# Mutating a minibinder against a bacterial fumarylacetoacetase-like protein

The target is a bacterial fumarylacetoacetase-like C-terminal domain-containing protein.

Target sequence: MDKIVCVGKNYIDHAKELGDAIPENPVLFIKPKSILRAAIDHEELSLVIPQVSSSLHYEAEIVLRLDKGGYQLDLKEAEKAIGAVSIGLDMTLRDLQAKQKKNGHPWTTSKVFPDSAVVGPWLRVSEFSNYLDEKFTFSLDDKIKQEGFGKNMIMNPIECVSYISKFFPLVAGDLIFTGTPAGVGPVVAGQKGVLSFGAIRYSVLWGI

Starting binder: MPPLLAEAWRLLYQAAHAKSEGDDAAERRTLERLEEVLERYRREYGADDPTYIFMKAVGARRMSELDAR

All structures and binding changes here are computed, and none has been confirmed by measurement.

## Mutant 1: H17Y and F54W

Q: The binder's His17, in helix 1, rests against the target's Ile12 and Lys16, and its Phe54, in helix 3, against Met155, Glu159 and Tyr163. With H17Y and F54W, is predicted binding tighter or looser?

A: Tighter, so this becomes the parent sequence, the design that later mutations build on. Tyr17 keeps the same partners, while Trp54 reaches target Leu75 in place of Tyr163. Larger rings may cover more nonpolar surface, but neither mutation can be credited alone.

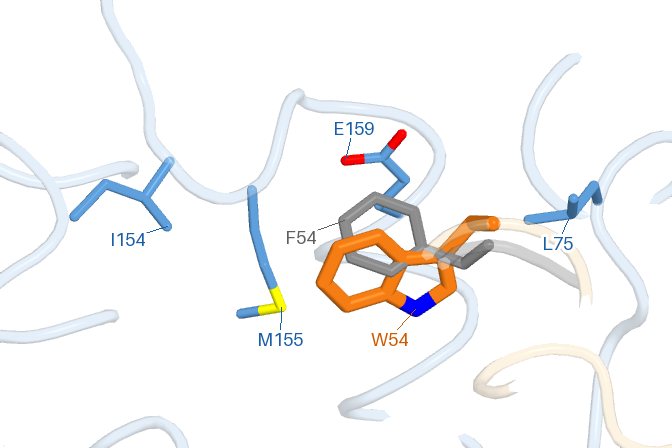
F54W near target Leu75, Met155 and Glu159, with the old binder overlaid on the new pose; old side chains are gray, new ones orange and target residues blue. Dashes in these pictures mark polar contacts in a single prediction; the text counts only contacts that most of the models share.

## Mutant 2: A6Q

Q: Ala6, in binder helix 1, only grazes the target's Glu24 and Asn25. If we make A6Q, do we lose affinity?

A: No, predicted affinity is kept, and the parent sequence stays. Gln6 is just as peripheral, so its amide probably finds little to do.

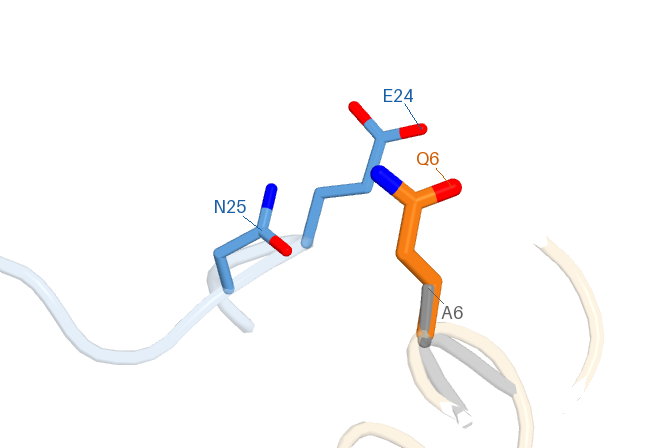
A6Q beside target Glu24 and Asn25.

## Mutant 3: M1F

Q: Met1, in the binder's opening loop, lies against target Asn25, Pro26 and Tyr163. Is M1F expected to keep, gain or lose binding?

A: It is likely to lose binding and is set aside. Phe1 no longer touches Pro26, and binder Thr51 loses a hydrogen bond to target Lys166. A rigid ring may fit here less well than flexible methionine.

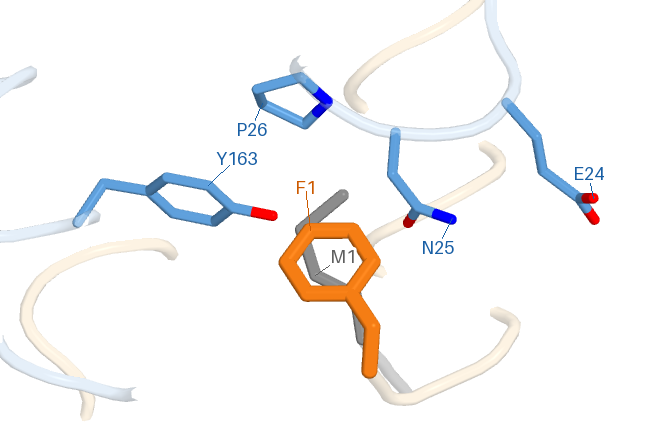
M1F among target Asn25, Pro26 and Tyr163.

## Mutant 4: S20D

Q: Ser20, in binder helix 1, hydrogen-bonds to target Lys16. How does predicted affinity change with S20D?

A: It falls sharply, so serine stays. Asp20 forms a salt bridge with Lys16 but also presses on target Ile12. Stripping water from a charge beside that nonpolar side chain may cost more than the bridge repays.

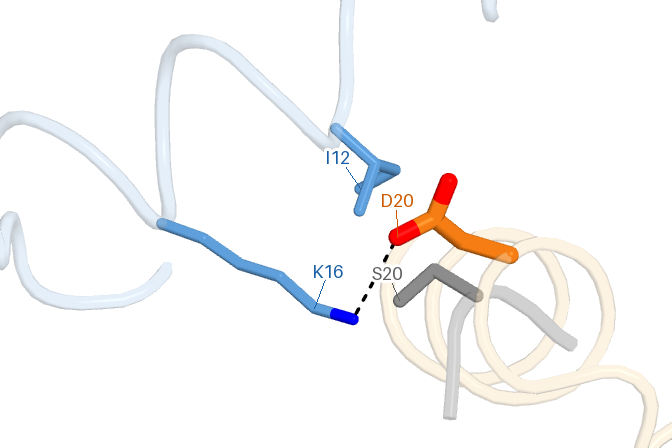
S20D with target Ile12 and Lys16.

## Mutant 5: Y13W

Q: Tyr13, in binder helix 1, hydrogen-bonds to the backbone of target Lys9 and contacts Ile12, Ala15, Ile22, Pro23 and Ile154. Does Y13W strengthen or weaken the complex?

A: It weakens the modelled complex and is dropped. Trp13 touches the same residues without the hydrogen bond, while binder Arg10 and Gln14 lose contact with target Ile22. The bulkier ring may disturb its neighbors.

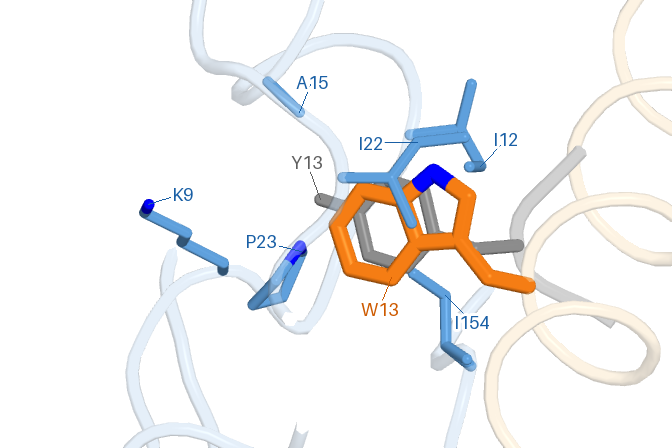
Y13W amid target Lys9, Ile12, Ala15, Ile22, Pro23 and Ile154.

## Mutant 6: T51L

Q: Thr51, in binder helix 3, hydrogen-bonds to target Lys166. Does the T51L mutant bind more tightly or more loosely than the parent sequence?

A: More tightly, by prediction, and T51L is carried forward. Leu51 settles against target Tyr163 and Phe167, and binder Trp54 leaves Leu75 and gains a hydrogen bond to the Glu159 backbone. Covering the aromatic patch seems to outweigh losing both the threonine's hydrogen bond and binder Asp49's salt bridge to Lys166.

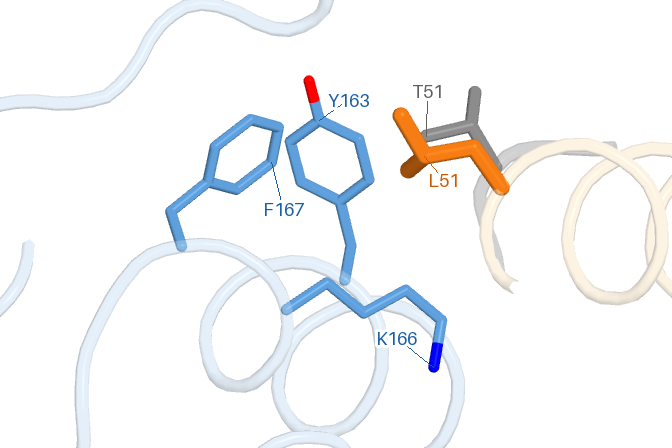
T51L by target Tyr163, Lys166 and Phe167, with the old binder overlaid on the new pose.

## Mutant 7: R62H

Q: Arg62, in binder helix 3, hydrogen-bonds to the backbone of target Ile154. Does R62H cost us affinity?

A: No, we gain predicted affinity, and R62H joins the parent sequence. His62 keeps the bond and also nestles against Ile154, which binder Leu12 now touches too. The backbone of binder Met1 gains a hydrogen bond to target Asn25. A compact ring probably suits this nonpolar spot better than a long, charged chain.

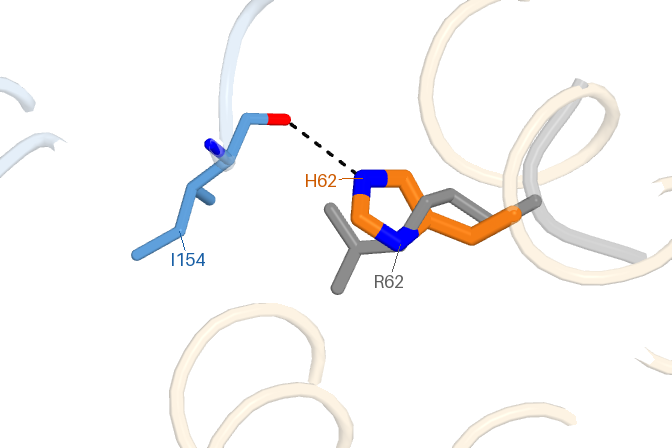
R62H next to target Ile154.

## Mutant 8: M1I and A16I

Q: Binder Met1 touches target Asn25 and bonds to it through its backbone, while Ala16, in helix 1, meets target Ile154. Should M1I with A16I keep, gain or lose binding?

A: The predicted loss is large, and both are discarded. Ile1 reaches target Phe167 and Ile16 reaches target Ile12, but the bond to Asn25 disappears, as does binder Tyr13's bond to Lys9. Either branched side chain could be crowding the interface.

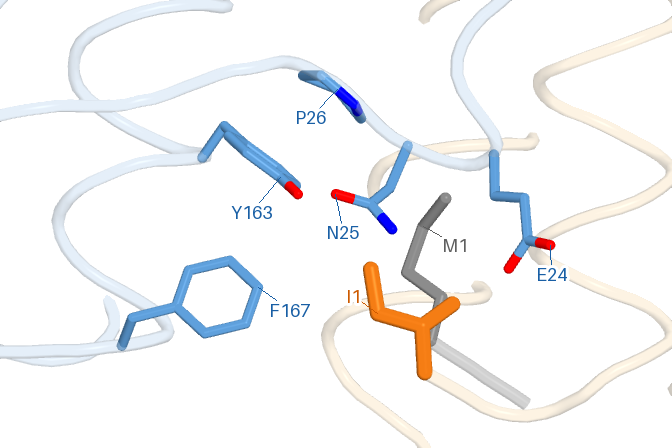
M1I near target Asn25 and Phe167.

## Mutant 9: R10K

Q: Arg10, in binder helix 1, leans on target Ile22. What happens to predicted affinity with R10K?

A: It holds steady, so the parent sequence is unchanged. Lys10 touches Ile22 and also Glu24. One long, positive side chain apparently serves as well as another.

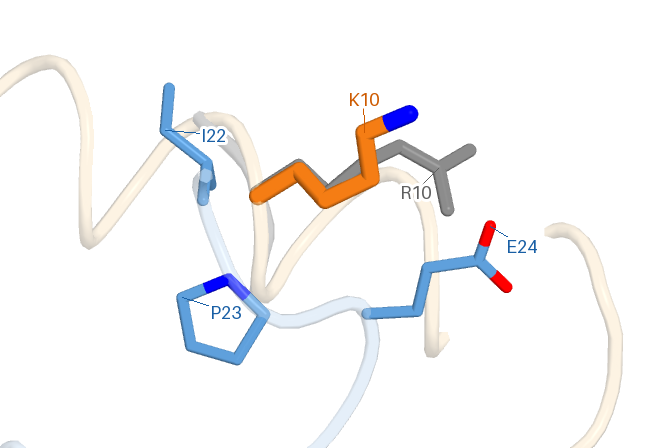
R10K alongside target Ile22 and Glu24.

## Mutant 10: E21D

Q: Glu21, in binder helix 1, forms a salt bridge with target Lys16. Is the complex stronger or weaker with E21D?

A: Neither, in the prediction, and Glu21 stays. The shorter Asp21 still makes the bridge, probably because lysine is flexible enough to meet either acid.

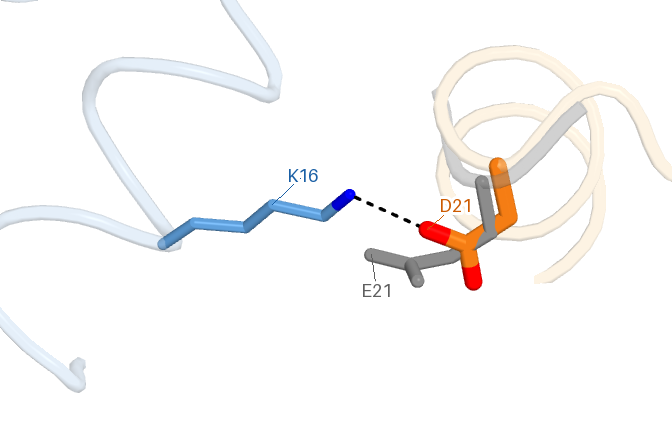
E21D facing target Lys16.

## Mutant 11: V58I and R61K

Q: In binder helix 3, Val58 touches target Glu159. Arg61 forms a salt bridge with Glu159, contacts Asn156 and hydrogen-bonds to the Ile154 backbone. Do V58I and R61K tighten or loosen binding?

A: Predicted binding is much looser, so neither is kept. Ile58 still touches Glu159, but Lys61 finds no lasting partner, and binder Met1, Leu12 and Tyr13 also lose interactions. Lysine probably cannot span several partners as arginine's broad tip does, though V58I may share the blame.

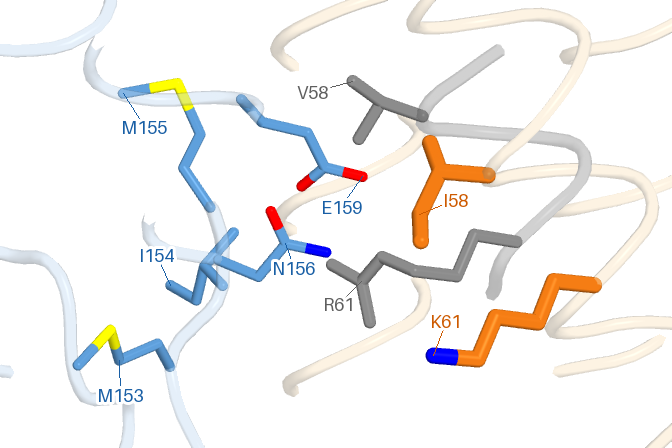
V58I and R61K near target Ile154, Asn156 and Glu159.

## Mutant 12: Y13V

Q: Binder Tyr13 still bonds to the target's Lys9 backbone and touches Ile12, Ala15, Ile22, Pro23 and Ile154. If we make Y13V, does affinity fall?

A: No, predicted affinity is about the same, and the parent sequence stands. Val13 touches only Ile22, while binder Ala16 picks up target Ile12. The contacts do not explain why so much can go, but the result suggests that Y13W suffers from bulk more than from the missing hydrogen bond.

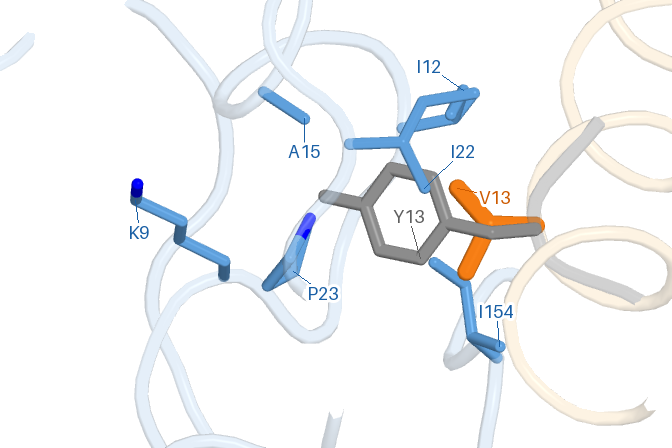
Y13V with target Lys9, Ile12, Ile22 and Ile154.

## Mutant 13: R10T and A16N

Q: Binder Arg10 lies against target Ile22, and binder Ala16 against Ile154. What is expected of R10T with A16N?

A: Binding is likely to be kept, and neither mutation is adopted. Thr10 only brushes the target, Asn16 touches Ile12 as well as Ile154, and binder Trp9 loses its hydrogen bond to the Pro23 backbone. Both positions may be tolerant, or the effects may cancel.

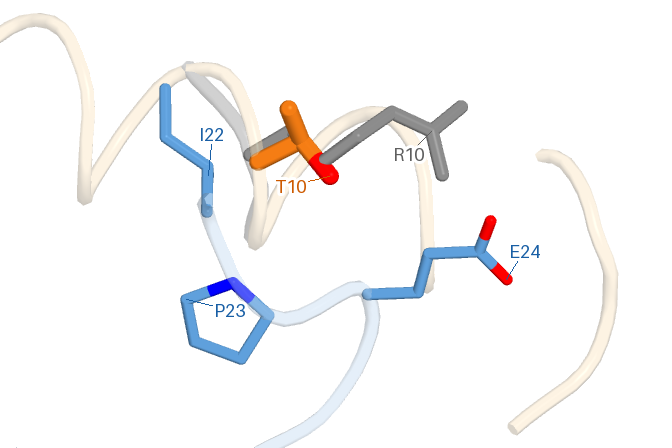
R10T near target Ile22, Pro23 and Glu24.

## Mutant 14: Q14R and L51F

Q: Gln14, in binder helix 1, contacts target Ile22, and binder Leu51 covers Tyr163, Lys166 and Phe167. How does predicted affinity respond to Q14R with L51F?

A: It changes little, so the parent sequence remains. Both new residues keep the old partners, although binder Met1 loses its bond to Asn25. Leucine may already cover the aromatic patch adequately, but the pairing hides each mutation's own effect.

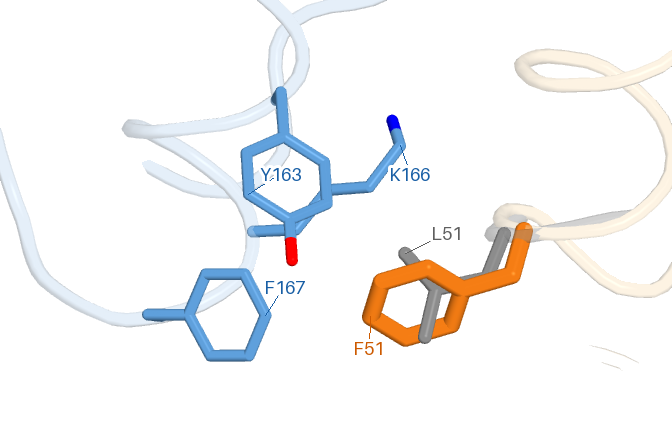
L51F against target Tyr163, Lys166 and Phe167.

## Mutant 15: W9L

Q: Trp9, in binder helix 1, hydrogen-bonds to the target's Pro23 backbone and contacts Glu24, Asn25, Pro26, Ile154 and Met155. Does W9L strengthen or weaken the complex?

A: It greatly weakens the modelled complex, so Trp9 stays. Leu9 reaches only Asn25 and Pro26, and binder Met1, Arg10 and Tyr13 lose interactions too. Leucine has no side-chain hydrogen-bond donor and seems too small to bridge the two target loops.

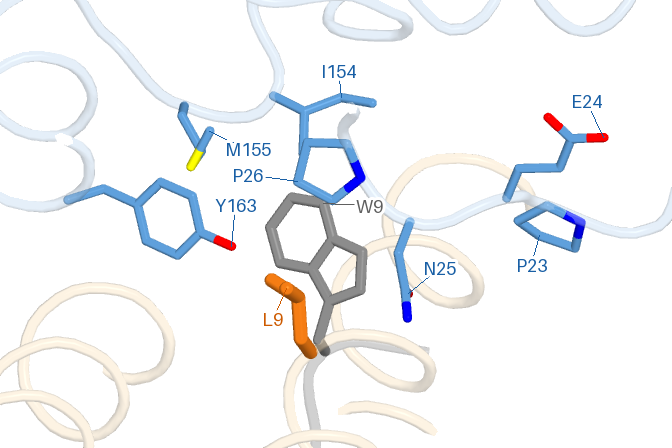
W9L between target residues Pro23 to Pro26 and Ile154 and Met155.

## What this target wants from a binder

The best design carries H17Y, T51L, F54W and R62H. It is predicted to bind far better than the starting binder, with a confidently modelled interface.

Best binder: MPPLLAEAWRLLYQAAYAKSEGDDAAERRTLERLEEVLERYRREYGADDPLYIWMKAVGARHMSELDAR

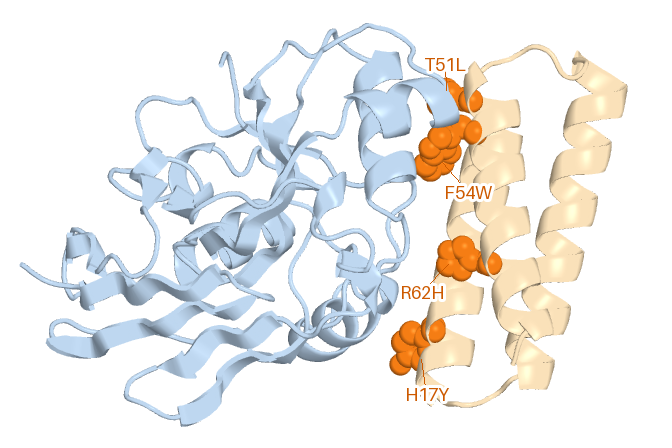
The final complex, with the target pale blue, the binder pale orange and the mutated side chains as orange spheres.

The predictions favor a binder that surrounds target Ile154. Trp9 bridges it to the loop from Pro23 to Pro26, and a compact His62 both touches it and bonds to its backbone. Arg61 appears to link that backbone to Glu159, though it is only replaced alongside another mutation.

They also favor a nonpolar residue such as leucine at binder position 51, over target Tyr163 and Phe167, and the aromatic pair Tyr17 and Trp54. Near target Lys16, neutral serine suits position 20 and either acid suits 21. Binder positions 6 and 10 look permissive, and 13 accepts tyrosine or valine.

The changes to avoid, by these predictions, are leucine at 9, aspartate at 20, tryptophan at 13, phenylalanine at 1, and the pairs M1I with A16I and V58I with R61K.